# A nanobody against a Micrarchaeota tRNA-binding domain, swap by swap

The surface this nanobody covered was a stretch of β-strands and nearby loops, where exposed isoleucines and accessible backbone sat among charged side chains. The target was a tRNA-binding domain-containing protein from Candidatus Micrarchaeota, possibly just one domain of it. Nobody measured binding here, and every structure and outcome below is a computed prediction.

Target: MATLEDFQKLDLRVGKVIDVQDADTKKPMYVLKIDFGELGIKQAIAGIKPFYTEEEILNKKFIFVVNIEPKKIANVLSECMILAASFNDKEKVVILQPEKDIEIGSKVS

Starting nanobody: QVQLQESGGGLVQAGGSLRLSCAASGSIADFIYMGWYRQAPGKQREFVAISFSRSTNYAGSVKGRFTISRDNAKNTVYLQMNSLEPEDTAVYYCNVKLDSVNYWGQGTQVTVSA

Predicted complex (target, then binder):
Amino acid sequence: MATLEDFQKLDLRVGKVIDVQDADTKKPMYVLKIDFGELGIKQAIAGIKPFYTEEEILNKKFIFVVNIEPKKIANVLSECMILAASFNDKEKVVILQPEKDIEIGSKVS
Amino acid sequence: QVQLQESGGGLVQAGGSLRLSCAASGSIADFIYMGWYRQAPGKQREFVAISFSRSTNYAGSVKGRFTISRDNAKNTVYLQMNSLEPEDTAVYYCNVKLDSVNYWGQGTQVTVSA
């Protein structure tokens, strides 16, 4: 059973995607650059390409875990992870957004 | 430890131009990126332009009017700002990333009069 303390170990933030490029990977993935305001810009590699065009995600705000251990994937340092909901073994994948507009870098709890 | 020296801010009439400079101490070869943010009164600091080693990105509101460039030999990033509008009035901050640490300049005021 997860505790409130367990949840609070994650640093969840609103970020704005400022760049989207295809990843050099076998699986269809994007390399994202995300503006987190005073936290600066972080990169992420995300397997959302089968579900989203670049136009659908560029310049939009989403929710990210920003304190995940960085990993190098396809020669790119992945520093954060975009949050998404999936249904029926990834038949549908839907990226999470703030329900109303809010400042970049806002903490999510 | 990175030190940032900003210059080029000031007062300019709408339609005018300014060039901002930010000189960084240390080796630019290790920087993940160099760029610019701005903060207008009553607003949150917002992304303006950024230079990675192989790419540049601009905020939509400045695309086509502002140009970021860098001189790796001098560890300096520039922001050429053309066709300035009163809405560009803000404190402009130089930002660099080295390893996992962001460094910020003190900011330089840009004021665009109507």
């Amino acid at each position: 059973m997860a505790t409130l303390e367990d949840f609070q170990k994650l640093d969840l933030r609103v970020g704005k995607v400022i760049d989207v490029q295809d990843a050099d990977t076998k699986k269809p993935m994007y390399v994202l650059k995300i503006d987190f305001g005073e936290l600066g810009i972080k990169q992420a590699i995300a397997g959302i390409k089968p579900f989203y065009t670049e136009e659908e995600i560029l310049n939009k705000k989403f929710i990210f875990v920003v304190n995940i251990e960085p990993k190098k994937i396809a020669n790119v340092l992945s520093e954060c992870m975009i949050l998404a909901a999936s249904f029926n073994d990834k038949e549908k994948v839907v990226i999470l957004q703030p329900e109303k507009d809010i400042e970049i870098g806002s903490k999510v709890s | 430890q990175v030190q940032l020296q900003e210059s080029g801010g000031g007062l300019v009439q709408a339609g005018g131009s300014l060039r901002l400079s930010c000189a960084a101490s240390g080796s630019i070869a290790d920087f993940i990126y160099m760029g610019w943010y701005r903060q207008a009164p009553g607003k949150q600091r917002e992304f303006v332009a950024i230079s990675f080693s192989r790419s540049t990105n601009y905020a939509g509101s400045v695309k086509g009017r502002f140009t970021i460039s860098r001189d790796n030999a001098k560890n300096t990033v520039y922001l050429q700002m053309n066709s300035l509008e009163p809405e560009d009035t803000a404190v402009y901050y130089c930002n660099v990333k080295l390893d996992s640490v962001n460094y910020w300049g003190q900011g330089t005021q840009v004021t665009v009069s109507a």

Numbering runs sequentially along each chain rather than following an antibody scheme. The nanobody used its framework as well as its CDRs: Y37 hydrogen-bonded to target D35, F47 lay against target I18 and I41, Q44 reached target E103 and I104, and W104 rested on target E38. A script chose the swaps, all in the binder, and each variant was built on the running best, initially the starting sequence.

## CDR1 and CDR2 along the target's strands

The first variant was Y33F, in CDR1. The tyrosine lay against target I41 and hydrogen-bonded to its backbone. In this variant, predicted recognition of the target was poorer than in the running best, and the model could not place the binder reliably. Phenylalanine keeps the ring and lacks only the hydroxyl, which suggested that the backbone hydrogen bond mattered.

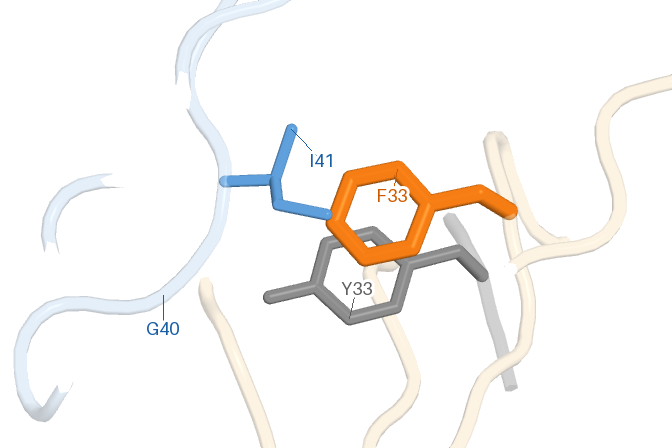
Y33F beside target G40 and I41, with the old side chain in gray, the new one in orange and target residues in blue. In every panel, a dashed line is a polar contact in that particular model; the description keeps to bonds found in a majority of the models.

Y33N replaced the same tyrosine on target I41 with a small amide. What it produced was weaker predicted binding, again without a dependable pose. Asparagine can hydrogen-bond, but it was probably too short to reach the same backbone or cover the isoleucine.

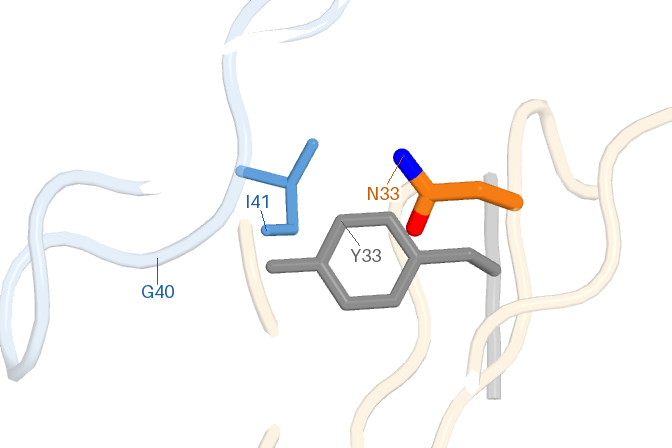
Y33N with target G40 and I41.

I50M+N102S changed a CDR2 residue resting on target I41 and a CDR3 residue bonded to the backbone of target L39. The computed result for binding was a loss relative to the running best. No clear docking emerged. A longer, more flexible methionine may have fitted poorly against I41, though the serine could also have been responsible.

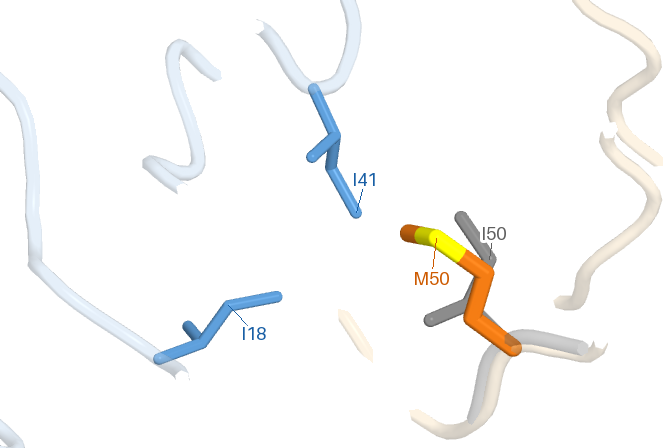
I50M near target I18 and I41, with the variant laid onto the earlier design's pose.

S55F+N57P altered two CDR2 residues: the serine hydrogen-bonded to target K33, and the asparagine to target D19. The pair probably left the binder holding the target less tightly, and its placement became uncertain. A bulky ring could have crowded this polar edge, or proline could have distorted the binder's backbone.

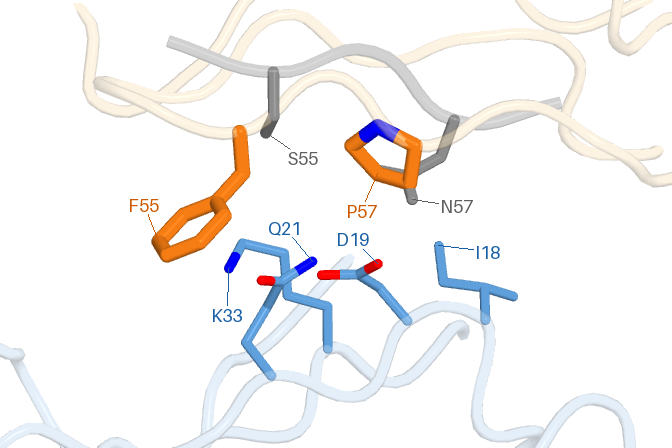
S55F+N57P with target I18, D19, Q21 and K33.

Y33L+I50D replaced two residues that both leaned on target I41. Once these swaps were made, the binder was predicted to grip more loosely than the running best, with no trustworthy pose. Leucine has no hydroxyl, and aspartate is costly to bury against a hydrocarbon side chain, so either was a plausible cause.

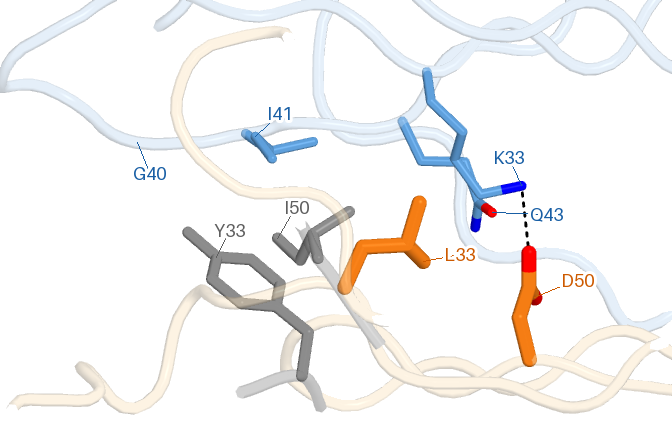
Y33L+I50D with target K33, G40, I41 and Q43.

## The D19 edge and the CDR3 contacts

N57D put a charge on the asparagine that touched and hydrogen-bonded to target D19. Modelled recognition was poorer than in the running best, and the binder found no well-defined position. The side chain was nearly the same size, so repulsion between the two aspartates was the likeliest explanation.

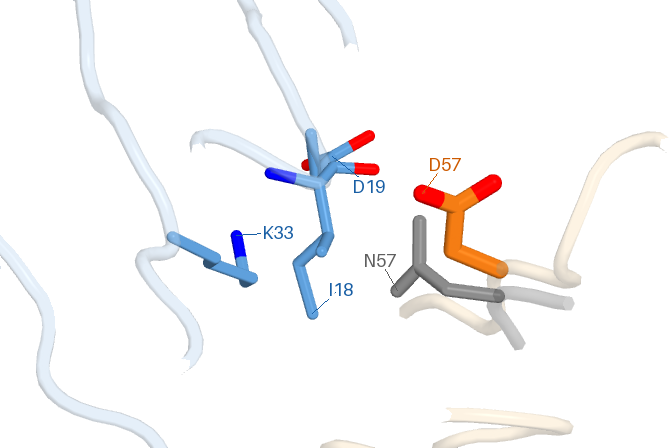
N57D with target I18, D19 and K33.

N57G+K97N removed that side chain facing target D19 and shortened a CDR3 lysine. K97 hydrogen-bonded to the backbone of target I41 and formed a salt bridge with target E79, despite lying near the like charge of target K42. The pair produced weaker predicted binding and left the complex unresolved. Asparagine could not have kept the salt bridge, but glycine may also have loosened CDR2.

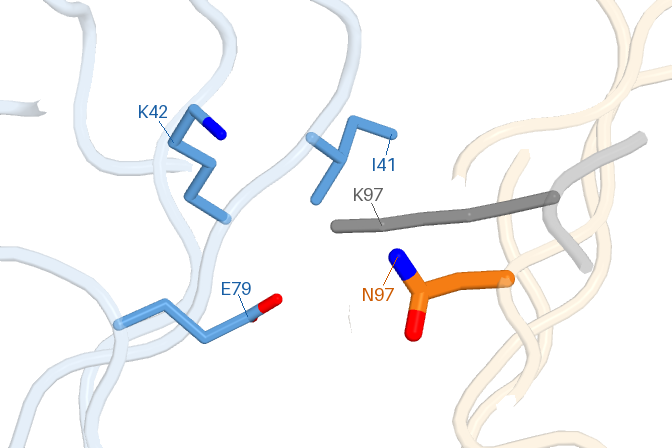
K97N with target I41, K42 and E79.

N102Y put a large ring where asparagine had bonded to the backbone of target L39. Binding came out as a predicted loss relative to the running best. Without a reliable pose there were no new contacts to inspect, but tyrosine may have been too bulky for this spot on the target's backbone.

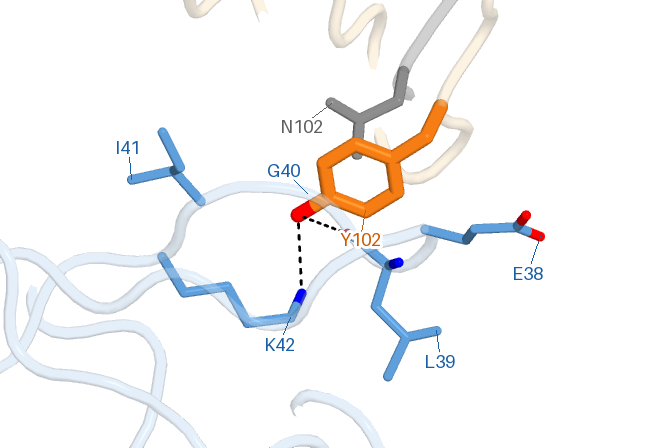
N102Y with target E38, L39, G40, I41 and K42.

## Around target K33 and I41

F52M replaced the CDR2 ring that lay against target K33. This probably left the binder attached less tightly, and the model did not settle on an arrangement. A flat ring can cover the hydrocarbon stem of a lysine and interact with its charge, which a flexible methionine would be expected to do less well.

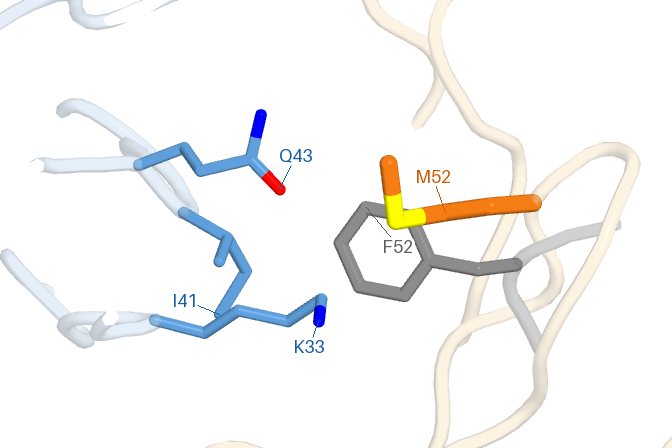
F52M with target K33, I41 and Q43.

Y33W enlarged the ring that rested on target I41 and bonded to its backbone. With it, the binder was expected to grip more loosely than the running best, and its pose was doubtful. Tryptophan is aromatic and has a donor, but its shape presumably put that donor in the wrong place.

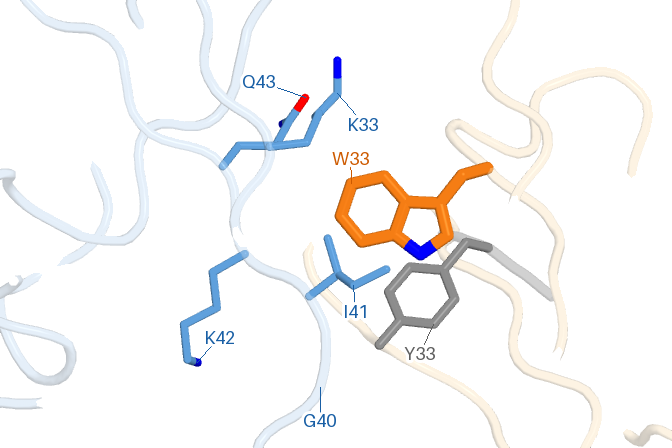
Y33W with target K33, G40, I41, K42 and Q43.

N57A trimmed the asparagine bonded to target D19 down to a methyl group. In this variant, predicted recognition was improved over the running best. Alanine only grazed target I18 and D19, and the hydrogen bond from binder S55 to target K33 disappeared too, so the contacts did not explain the gain. A small neutral residue may simply have sat more easily beside D19. N57A became the running best.

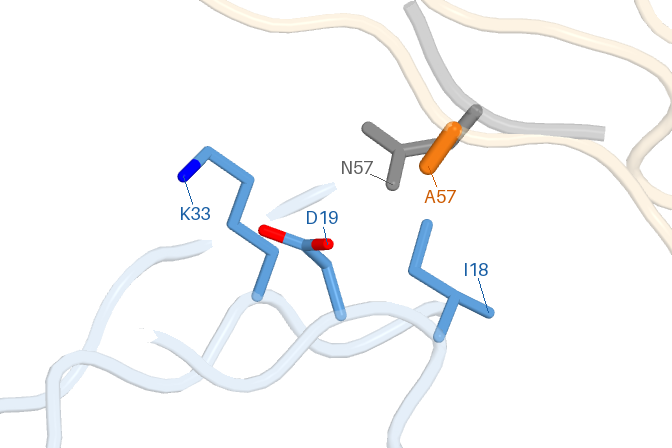
N57A with target I18, D19 and K33.

Y33M+N95Q changed the tyrosine bonded to target I41 and a CDR3 asparagine that just brushed target G40. What the pair produced was much weaker predicted binding, with no credible docking. Losing the tyrosine fitted the earlier results at position 33, although the longer glutamine could have added crowding.

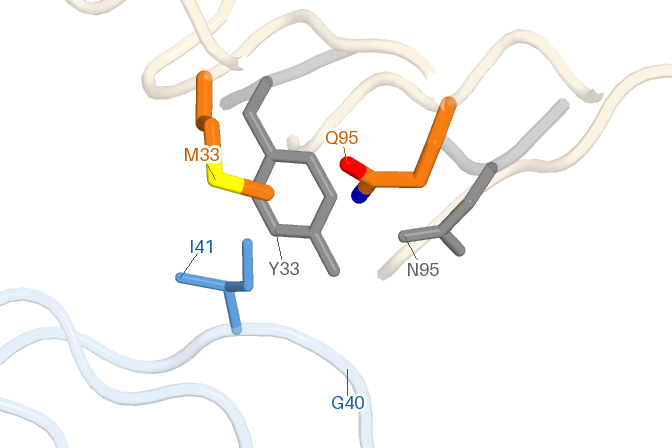
Y33M+N95Q with target G40 and I41.

Y33F came up again, now alongside A57, with the tyrosine still lying on target I41 and bonded to its backbone. The computed result was a large loss relative to the running best, and the placement was again unreliable. The hydroxyl appeared to matter in both backgrounds.

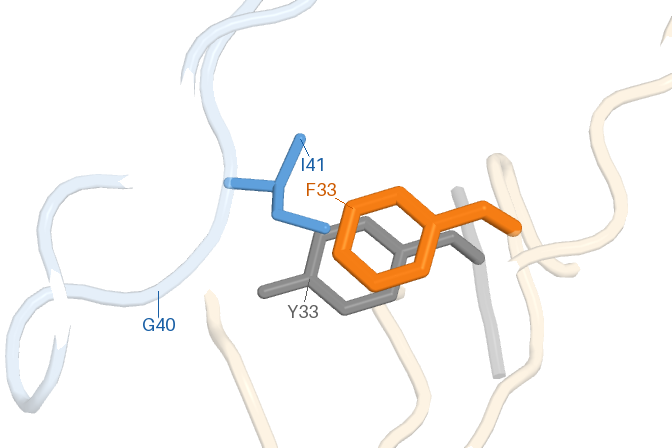
Y33F in the A57 background, with target G40 and I41.

F52L replaced a ring that, in the running best, touched target I41 and Q43 as well as K33. It probably left the binder holding on far less tightly, and no firm pose was found. Taken with F52M, this suggested that hydrophobicity was not enough and that the site favored a broad, flat face.

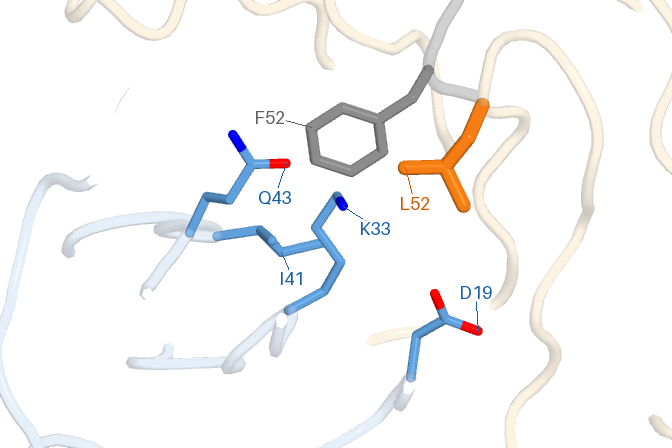
F52L with target D19, K33, I41 and Q43.

I50V+S55V shortened the isoleucine on target I41 and added bulk to a serine that by then only skimmed target Q21 and K33. Once both were in, the predicted grip was far looser than that of the running best, and the binding mode was unclear. A branched side chain at 55 may have strained or crowded the loop, but the pair did not separate this from the change at 50.

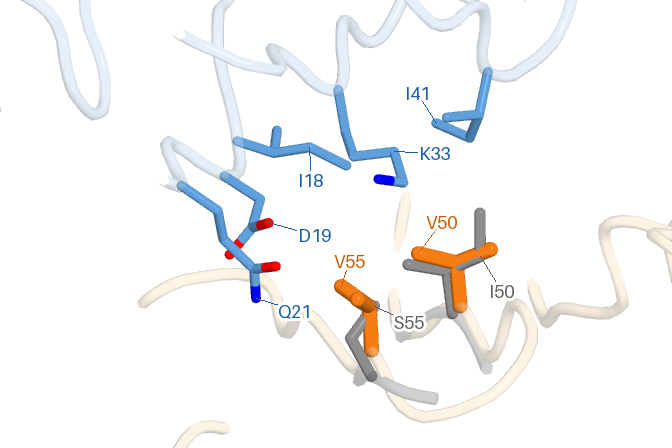
I50V+S55V with target I18, D19, Q21, K33 and I41.

## CDR3 and the E38 to G40 segment

N102V replaced the asparagine bonded to the backbone of target L39 with a nonpolar residue of similar size. Modelled recognition was improved over the running best. Valine gave up that bond and touched L39 only lightly, while binder W104 gained a hydrogen bond to the backbone of target E38. A compact side chain may have let this end of CDR3 settle where tyrosine had not. N102V was carried forward with N57A.

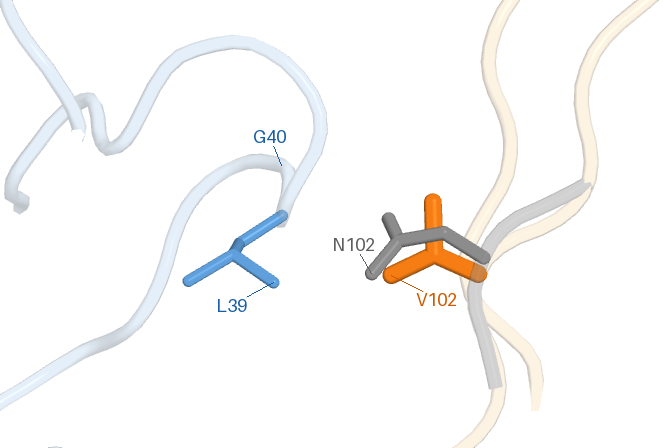
N102V with target L39 and G40.

D99G changed a CDR3 residue that had no persistent contact with the target. It produced weaker predicted binding. Glycine made no lasting contact either, but binder Y37 lost its contact with target G37 and the W104 bond to target E38 vanished, while binder A57 came to rest on target D19. The effect seemed indirect, perhaps from a floppier CDR3 letting the binder shift.

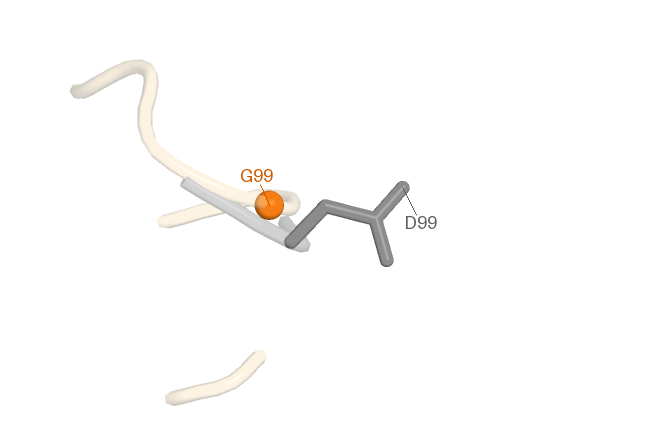
D99G, with no target residue close enough to be drawn.

## CDR2 over target I41

I50Y put a large aromatic in place of the isoleucine resting on target I41. The predicted result for binding was a heavy loss relative to the running best, with no convincing pose. Binder Y33 and F47 already shared that target side chain, so there was probably no room for another ring.

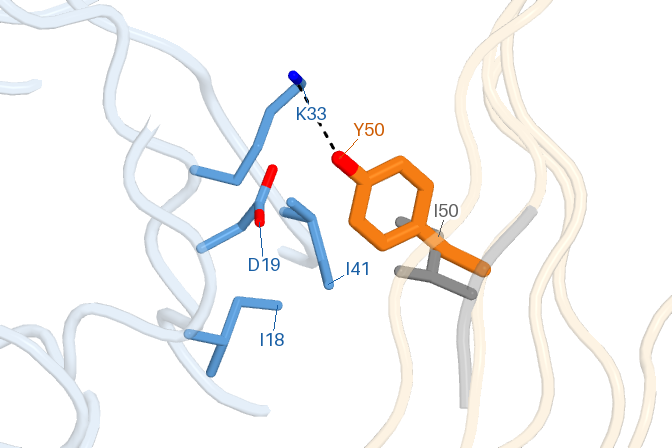
I50Y with target I18, D19, K33 and I41.

I50V+S55G shortened the same isoleucine on target I41 and removed a serine side chain that made only glancing contact with target K33. The pair probably left the binder holding the target more tightly, and it became the running best. Valine still lay against I41, and glycine had no steady contact. The contrast with I50V+S55V hinted that position 55 preferred minimal bulk or glycine's backbone freedom. However, V102 had arrived in between, and neither swap was tried alone, so neither could take the credit.

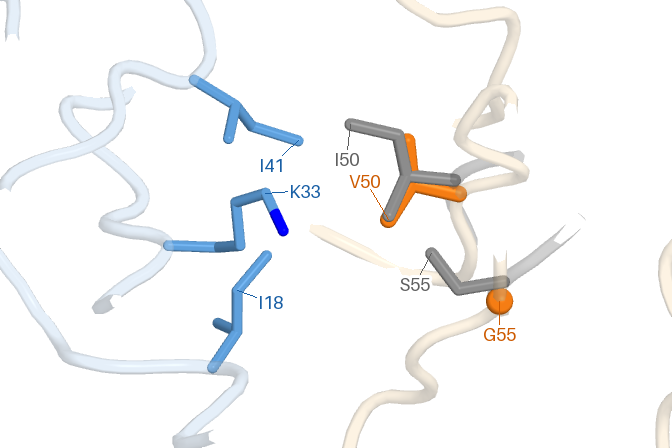
I50V+S55G with target I18, K33 and I41.

## The complete interface

The best design overall carried I50V+S55G+N57A+N102V. It was predicted to bind far better than the starting nanobody, with a confidently modelled interface.

Final nanobody: QVQLQESGGGLVQAGGSLRLSCAASGSIADFIYMGWYRQAPGKQREFVAVSFSRGTAYAGSVKGRFTISRDNAKNTVYLQMNSLEPEDTAVYYCNVKLDSVVYWGQGTQVTVSA

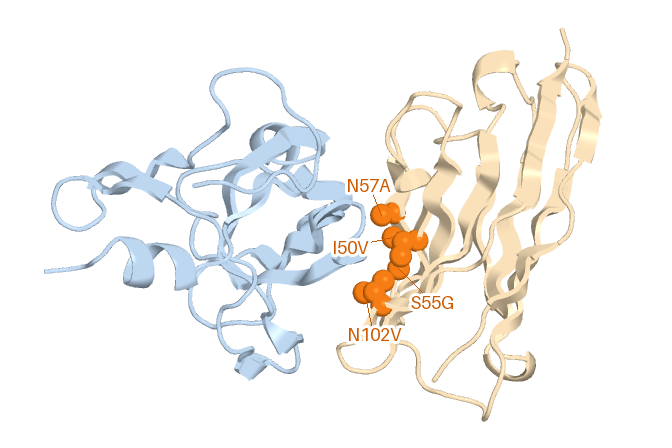
The final complex, with the target in pale blue, the binder in pale orange and the side chains that differ from the start as orange spheres.

## What this target wanted from a binder

The predictions favored an interface built around target I41, with binder Y33, F47, V50 and F52 covering it and Y33 and K97 bonded to its backbone. Tyrosine at 33 outperformed every alternative tried, probably because it supplied both a ring and a well-placed hydroxyl. Position 52 favored phenylalanine against target K33 and I41, while 50 suited a compact branched hydrophobe.

K97 kept its salt bridge to target E79, though it was only ever changed in a pair. The framework contacts also persisted: Y37 with target D35 and G37, Q44 with target E103 and I104, and W104 with target E38. Those residues and F47 were never swapped, so their importance was inferred from the structure alone.

Around the edges, the predictions favored small neutral residues, even at the cost of hydrogen bonds. These were alanine at 57 near target D19, valine at 102, which ended up against target G40, and glycine at 55 when paired with V50. They argued against a negative charge facing D19, large rings at 50 or 102, nonaromatic replacements at 52, and glycine at 99, even though that position made no steady contact with the target.